Mutating a nanobody against a bacterial DUF4160 protein

The starting design was a 112-residue nanobody, modelled with its three CDR loops against a patch of helix, strand and loop on a bacterial DUF4160 domain-containing protein. Every structure and outcome here was computed by a prediction model, and none was measured at the bench.

Target sequence: MPVVFEKDGYKFFFYSNDHRPVHVHVRHGDGEAVFDVEDGVELRESQSMKVNELSRAQRLAREHRQLIVEKWYEHLG

Starting nanobody: EVQLVESGGGLVQAGGSLRLSCVASGITISRQTLAWYRQPPGNERDWVATIIRERTDYADSVKGRFTVSRDNAKNTLYLQMNSLEPEDTATYYCWDLSYDIWGQGTLVTVSS

Co-folded model of the target and the binder:
């Protein structure tokens, strides 16, 4: 499970068998979400995350979108 | 090109209501994370409300008085503001978090 980055208690990572479209998983506490990052940053799905947690995670994903996409192609592409 | 355009601001008496609109072009808002912010005169921009998918959240100062919604057919985000107070006077902005794009704002003035 390659970690892309971690900030403010949010851990962004890939699974080893993930497929397109380019996306990233994030964990915070007991919650998890998936963001599509290929064209902008959009929430795909979530479990056990509040709106303010999802908004923070999405903002972090947007701010680090270039890094996420670069790491995707380095590890999974 | 992606643009957000707010409208519906104006002068209203305390206790009154206003509905703000944010019309999007260049994107389809149905899946976007969208928010309303406001900037009172001489102050910082403050968060008001967020809508993500079907879920909403509000700042404590507006909870129960303001309602955010979207109309996917019109590609428009709304903010219904009820029981307005002079402290609600501000320029209101809509924001698309996914693209980090702001509208130009619409001024709301609440007189006592």

Residues are numbered sequentially along each chain, without an antibody numbering scheme. CDR2 lay around Val51 of the target's helix and reached the neighbouring strand. CDR3 ran along the target's Gln58, Arg59 and Arg62, while CDR1 met its Glu42 and Gln58. Every mutation was made in the binder, on the best design so far, which I call the parent sequence.

The first candidate changed leucine 97 to asparagine in CDR3. Leu97 had rested against the target's Ser55, Gln58 and Arg59, its backbone hydrogen bonding to Arg62. With asparagine in place, the binder was predicted to fall far short of the parent sequence. No reliable pose emerged, probably because a small polar amide covers that helix face poorly.

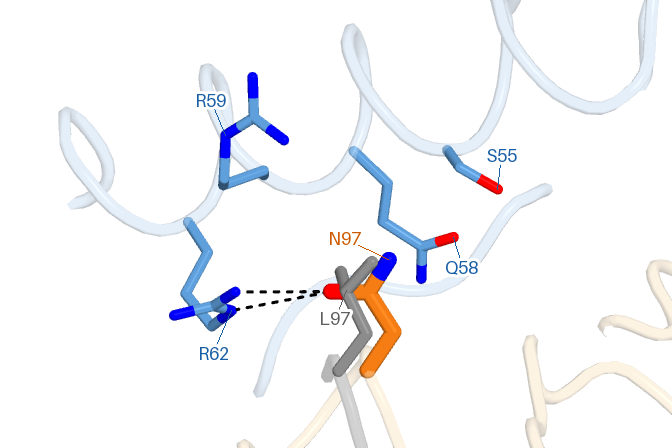
Leucine 97 to asparagine near target Ser55, Gln58, Arg59 and Arg62, with the old side chain gray, the new one orange and target residues blue. Dashes in these pictures mark polar contacts in a single prediction; only those that persist from model to model count as bonds in the text.

Next came isoleucine 52 to leucine, at a CDR2 position nestled among the target's Leu43, Val51 and Leu54. This left a much weaker predicted binder that could not be placed with confidence. The two residues are isomers, so this hydrophobic patch seemed sensitive to where the side chain branches.

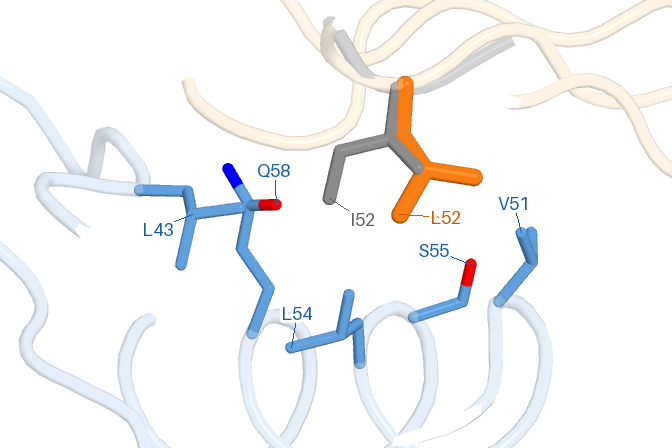
Isoleucine 52 to leucine, overlaid on the parent pose near target Leu43, Val51 and Leu54.

One candidate combined arginine 53 to phenylalanine, threonine 56 to leucine and serine 98 to arginine. Arg53 had hydrogen bonded to the target backbone at Leu43 and Arg44, Thr56 had grazed Val51, and Ser98 had bonded to Gln58 and the Val41 backbone. Given all three, the binder was expected to bind far worse. It had no dependable pose, and no single mutation could be blamed.

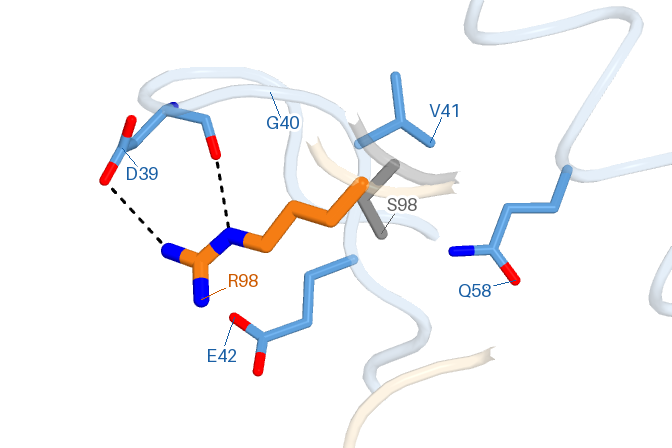
Serine 98 to arginine near target Val41, Glu42 and Gln58.

Threonine 50 to tyrosine replaced a small CDR2 residue leaning on the target's Val51. By the model's reckoning, this variant was much weaker than the parent sequence. Its placement was uncertain, and the ring was plausibly too large for the space beside the helix.

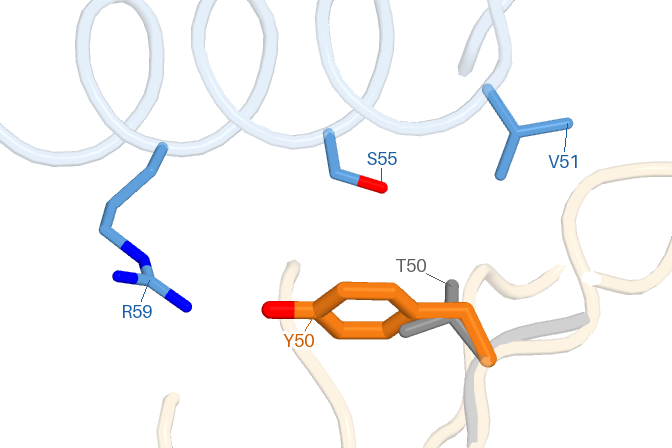
Threonine 50 to tyrosine, overlaid on the parent pose near target Val51, Ser55 and Arg59.

Aspartate 57 to leucine, tyrosine 99 to histidine and aspartate 100 to glutamate went in together. Asp57 had touched the target's Val51, Tyr99 had brushed Asp39 and Gly40, and Asp100 had formed a salt bridge with Arg62. Against the parent sequence, predicted binding was far weaker. No convincing complex formed, leaving the cause unresolved.

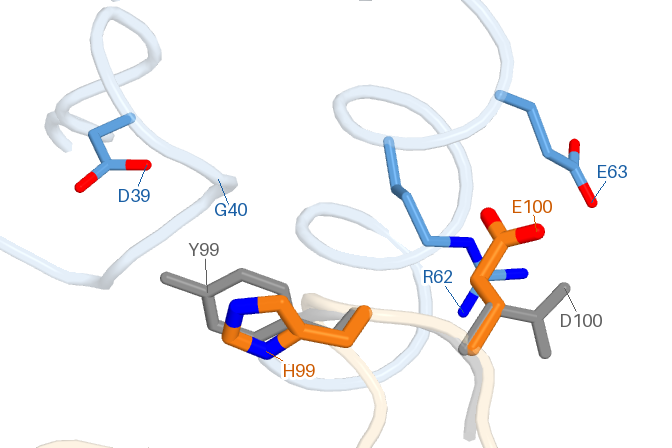
Aspartate 100 to glutamate and tyrosine 99 to histidine, overlaid on the parent pose near target Asp39, Gly40 and Arg62.

Serine 98 to alanine removed the hydroxyl from the CDR3 residue bonded to the target's Val41 backbone and Gln58. The computed outlook was strongly negative, with no trustworthy pose. Lost hydrogen bonds need not have been the cause, since alanine may also favor a different loop shape.

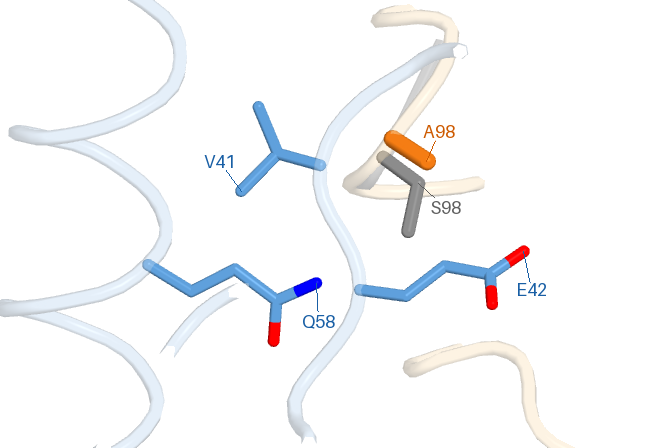
Serine 98 to alanine, overlaid on the parent pose near target Val41, Glu42 and Gln58.

Isoleucine 52 to threonine revisited the contact with the target's Leu43, Val51 and Leu54. With threonine there, the modelled binder badly underperformed the parent sequence and found no settled position. Threonine keeps the beta branch, but is probably too short and polar for that patch.

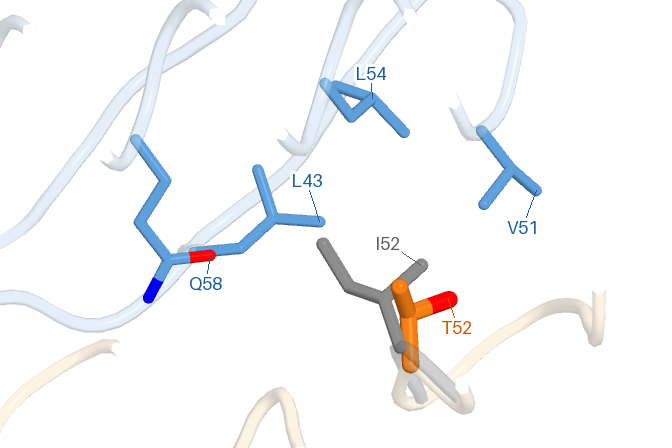
Isoleucine 52 to threonine, overlaid on the parent pose near target Leu43, Val51 and Leu54.

Tryptophan 95 to glutamate replaced a CDR3 ring lying against the target's Arg59. This made a stronger predicted binder, which became the parent sequence. Glu95 formed salt bridges with both Arg59 and Arg62, suggesting that this basic helix face preferred a countercharge to an aromatic surface. The binder's Thr33 also settled against Gln58 as Leu97 left it, Ser98 gained a backbone-to-backbone bond with Val41, and Tyr99 bonded to Asp39.

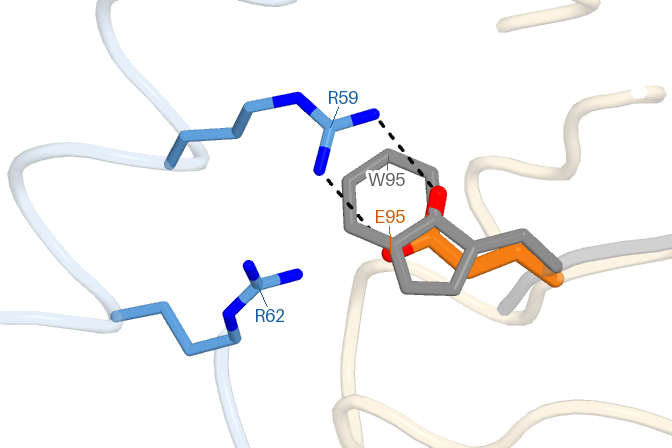
Tryptophan 95 to glutamate near target Arg59 and Arg62.

Threonine 50 to serine took a methyl group from the residue against the target's Val51. Given this mutation, the binder was expected to bind far worse. Ser50 only skimmed Val51 and Ser55. Taken with the tyrosine result, that suggested a snug space that threonine just filled.

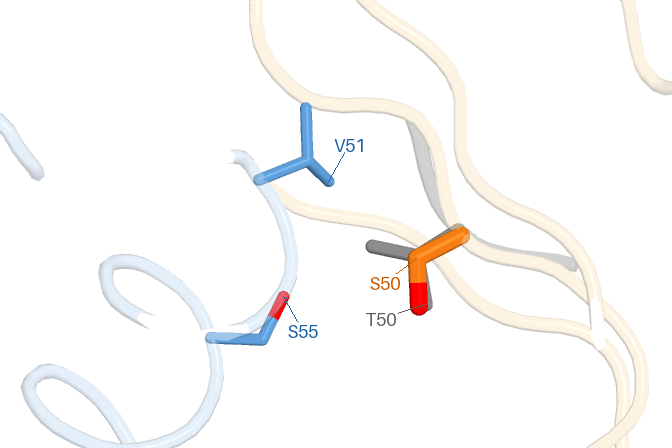
Threonine 50 to serine near target Val51 and Ser55.

Tyrosine 99 to histidine was then tried alone. Tyr99 had been lying on the target's Asp39 and Gly40, hydrogen bonded to the former. The model rated the variant about as good as the parent sequence, which was retained. His99 hardly reached either residue, while the binder's Gln32 gained a bond to Glu42. Either that compensated, or the tyrosine contacts mattered little.

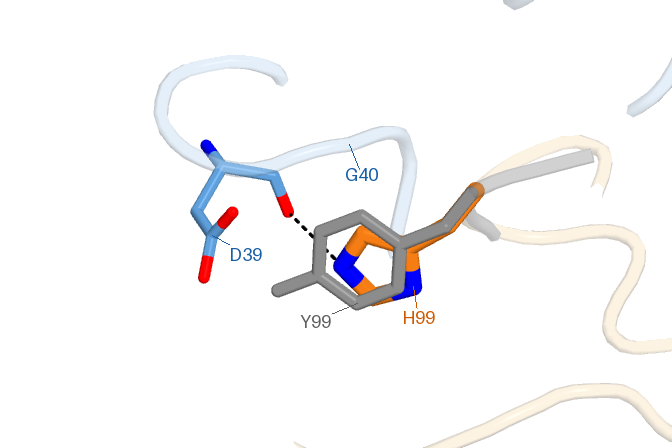
Tyrosine 99 to histidine near target Asp39 and Gly40.

Another candidate carried arginine 31 to tyrosine, threonine 33 to asparagine and threonine 50 to arginine. The old residues had supplied, respectively, a salt bridge to the target's Glu42, a hydrogen bond and packing with Gln58, and contact with Val51. Compared with the parent sequence, computed binding was much weaker, with no credible pose. Lost charge pairing or crowding at position 50 could each have contributed.

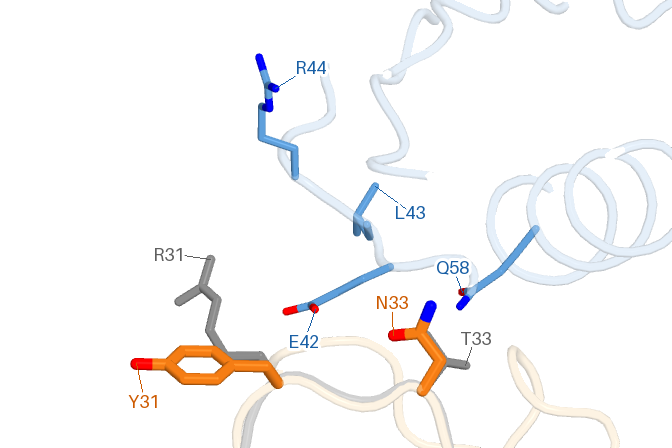
Arginine 31 to tyrosine and threonine 33 to asparagine, overlaid on the parent pose near target Glu42 and Gln58.

Arginine 53 to histidine, arginine 55 to tyrosine and serine 98 to valine followed. Arg53 had touched the target's Leu43 and bonded to the Arg44 backbone, Arg55 had touched Val51 and bonded to the Met49 backbone, and Ser98 had linked Val41 and Gln58. The predicted outlook was very poor. The binder could not be docked reliably, and the three effects were inseparable.

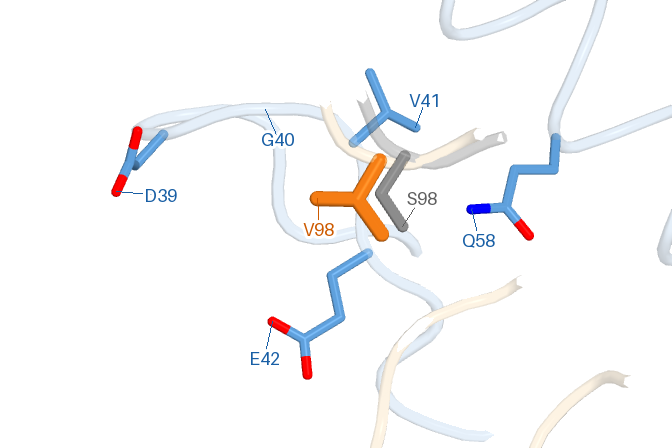
Serine 98 to valine near target Val41, Glu42 and Gln58.

Isoleucine 52 to phenylalanine put a ring where isoleucine had met the target's Leu43, Val51 and Leu54. With it, the binder was predicted to trail the parent sequence by a wide margin, lacking a clear pose. As with leucine, hydrophobicity apparently could not substitute for fit.

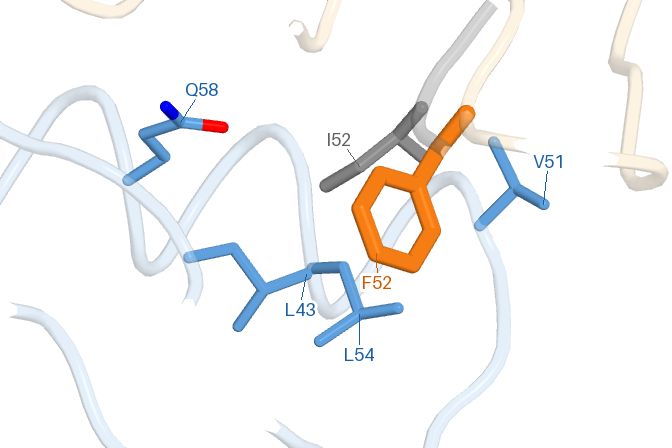
Isoleucine 52 to phenylalanine near target Leu43, Val51 and Leu54.

Arginine 55 to histidine altered the CDR2 residue that lay on the target's Val51 and bonded to the Met49 backbone. This left a far weaker binder in the prediction. His55 kept only the Val51 contact. Perhaps a short, rigid ring could not follow the surface as a long, flexible chain had.

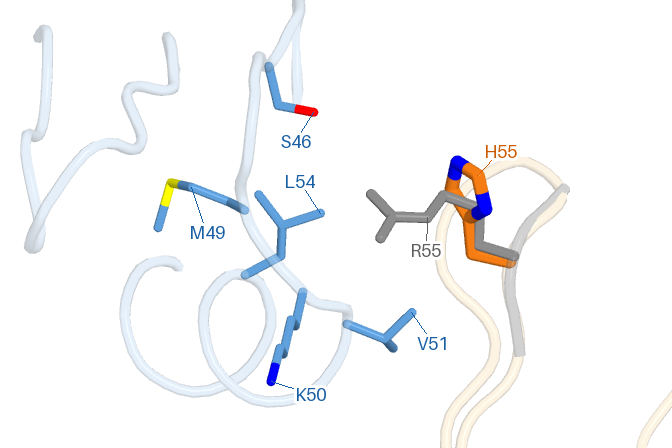
Arginine 55 to histidine near target Met49, Val51 and Leu54.

Threonine 33 to aspartate changed the CDR1 residue that touched and hydrogen bonded to the target's Gln58. Given aspartate, the binder was expected to bind much worse, and its pose was unresolved. A charge so near the target's hydrophobic Leu43 may have been costly to bury.

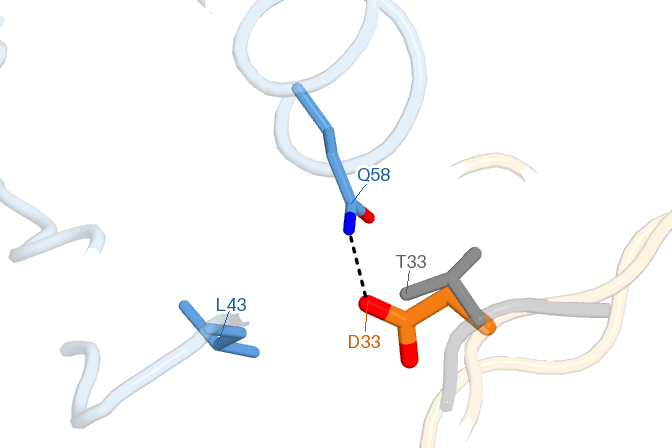
Threonine 33 to aspartate near target Leu43 and Gln58.

Arginine 53 to leucine, arginine 55 to asparagine and leucine 97 to glycine were combined. The arginines had bonded to the target backbone at Arg44 and Met49 and touched Leu43 and Val51, while Leu97 had met Arg59 and Arg62. By the model's estimate, this candidate was far weaker than the parent sequence, with no firm placement. Shortening three contact residues at once plausibly removed too much interface.

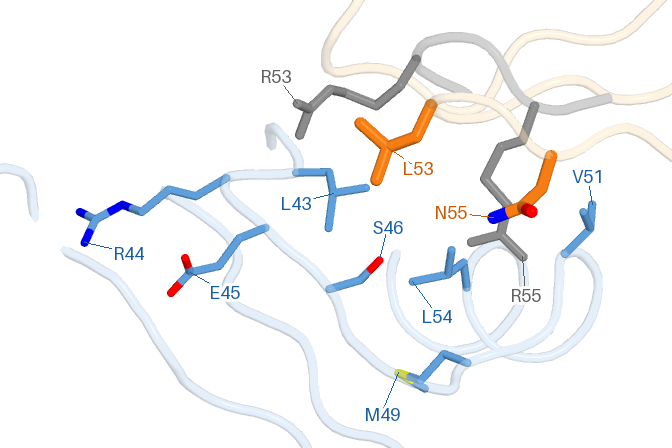
Arginine 55 to asparagine and arginine 53 to leucine near target Leu43, Arg44, Met49 and Val51.

Arginine 55 to methionine again addressed the contacts with the target's Met49 backbone and Val51. Variant and parent sequence were predicted to bind about equally, so arginine stayed. Met55 lost the hydrogen bond but rested on both Val51 and Leu54. Since histidine had lost that bond too, length and flexibility seemed more important here than charge.

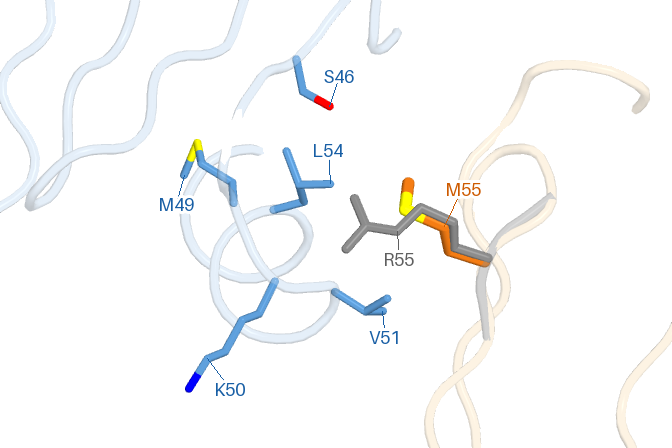
Arginine 55 to methionine near target Met49, Val51 and Leu54.

Serine 98 to glycine removed the side chain bonded to the target's Val41 and Gln58. The computed outlook was positive, and this became the parent sequence. Gly98 kept only the backbone-to-backbone bond with Val41. The binder's Leu97 regained Gln58, Gln32 touched Glu42, and Tyr99 switched its bond from Asp39 to Glu42. Contacts alone did not explain why glycine and alanine differed, though the loop may favor a backbone shape that alanine adopts poorly.

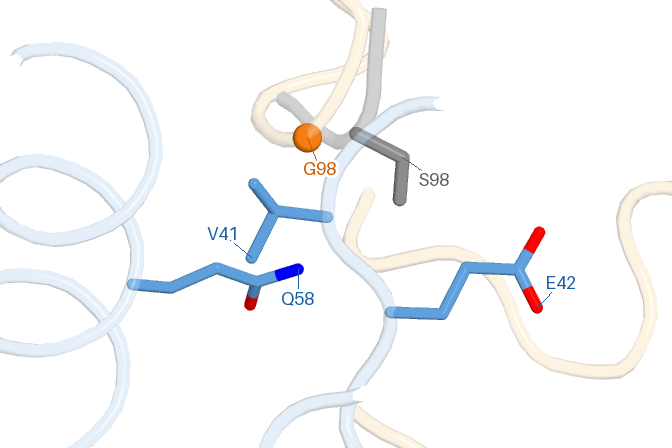
Serine 98 to glycine near target Val41, Glu42 and Gln58.

Glutamine 32 to asparagine, threonine 33 to serine and glycine 98 to asparagine came together. Gln32 had touched the target's Glu42, Thr33 had touched and bonded to Gln58, and Gly98 had paired with the Val41 backbone. With all three in place, the binder was predicted to outperform the parent sequence, and they were kept. Asn32 made no lasting contact, Ser33 still bonded to Gln58, and Tyr99 returned from Glu42 to Asp39. Asn98 retained the backbone pairing, packed against Val41 and bonded to Gln58. Asparagine, like glycine, tolerates unusual backbone angles, but no mutation could be credited individually.

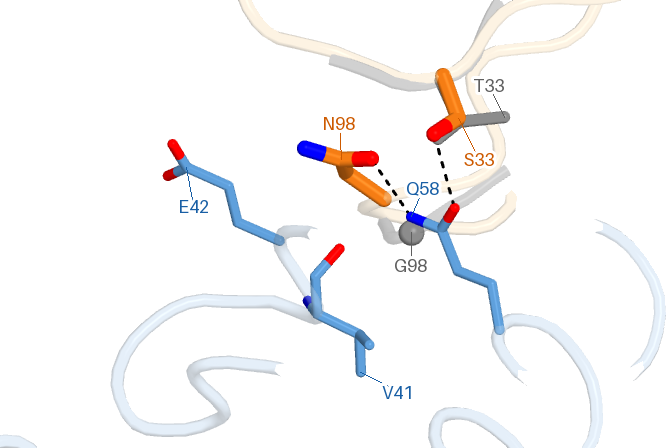
Glycine 98 to asparagine and threonine 33 to serine near target Val41, Glu42 and Gln58.

That candidate was the best overall, carrying Asn32, Ser33, Glu95 and Asn98. It was predicted to bind far better than the start, with a confidently modelled interface that included a hydrogen bond from framework Tyr37 to the target's Arg59.

Final nanobody: EVQLVESGGGLVQAGGSLRLSCVASGITISRNSLAWYRQPPGNERDWVATIIRERTDYADSVKGRFTVSRDNAKNTLYLQMNSLEPEDTATYYCEDLNYDIWGQGTLVTVSS

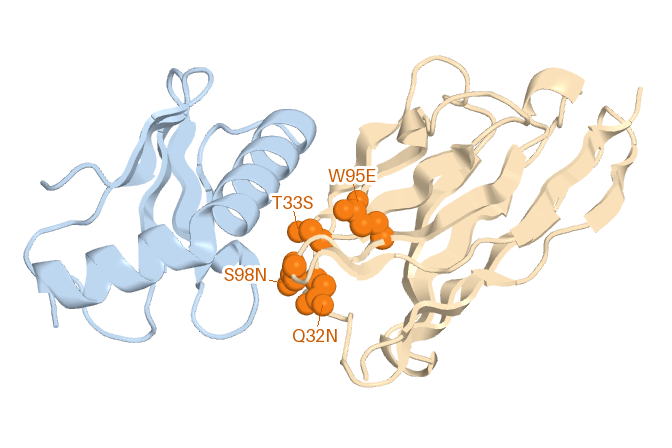
The final complex, with the target pale blue, the binder pale orange and side chains that differ from the start as orange spheres.

For this target, the predictions favored a close hydrophobic fit around Val51 and Leu54. That meant isoleucine at binder position 52, threonine at 50, and a long, flexible arginine or methionine at 55. The target's Arg59 and Arg62 were best met by acidic Glu95 and Asp100, with Leu97 against the helix. Gln58 was served by a small neutral hydroxyl residue at 33, and position 98 paired with the Val41 backbone as serine, glycine or asparagine. Arg31 and Arg53 held the target's strand, though neither was tested alone, and position 99 tolerated histidine. The predictions argued against changing size or shape at 50 and 52, and against aspartate at 33, histidine at 55, asparagine at 97 and alanine at 98.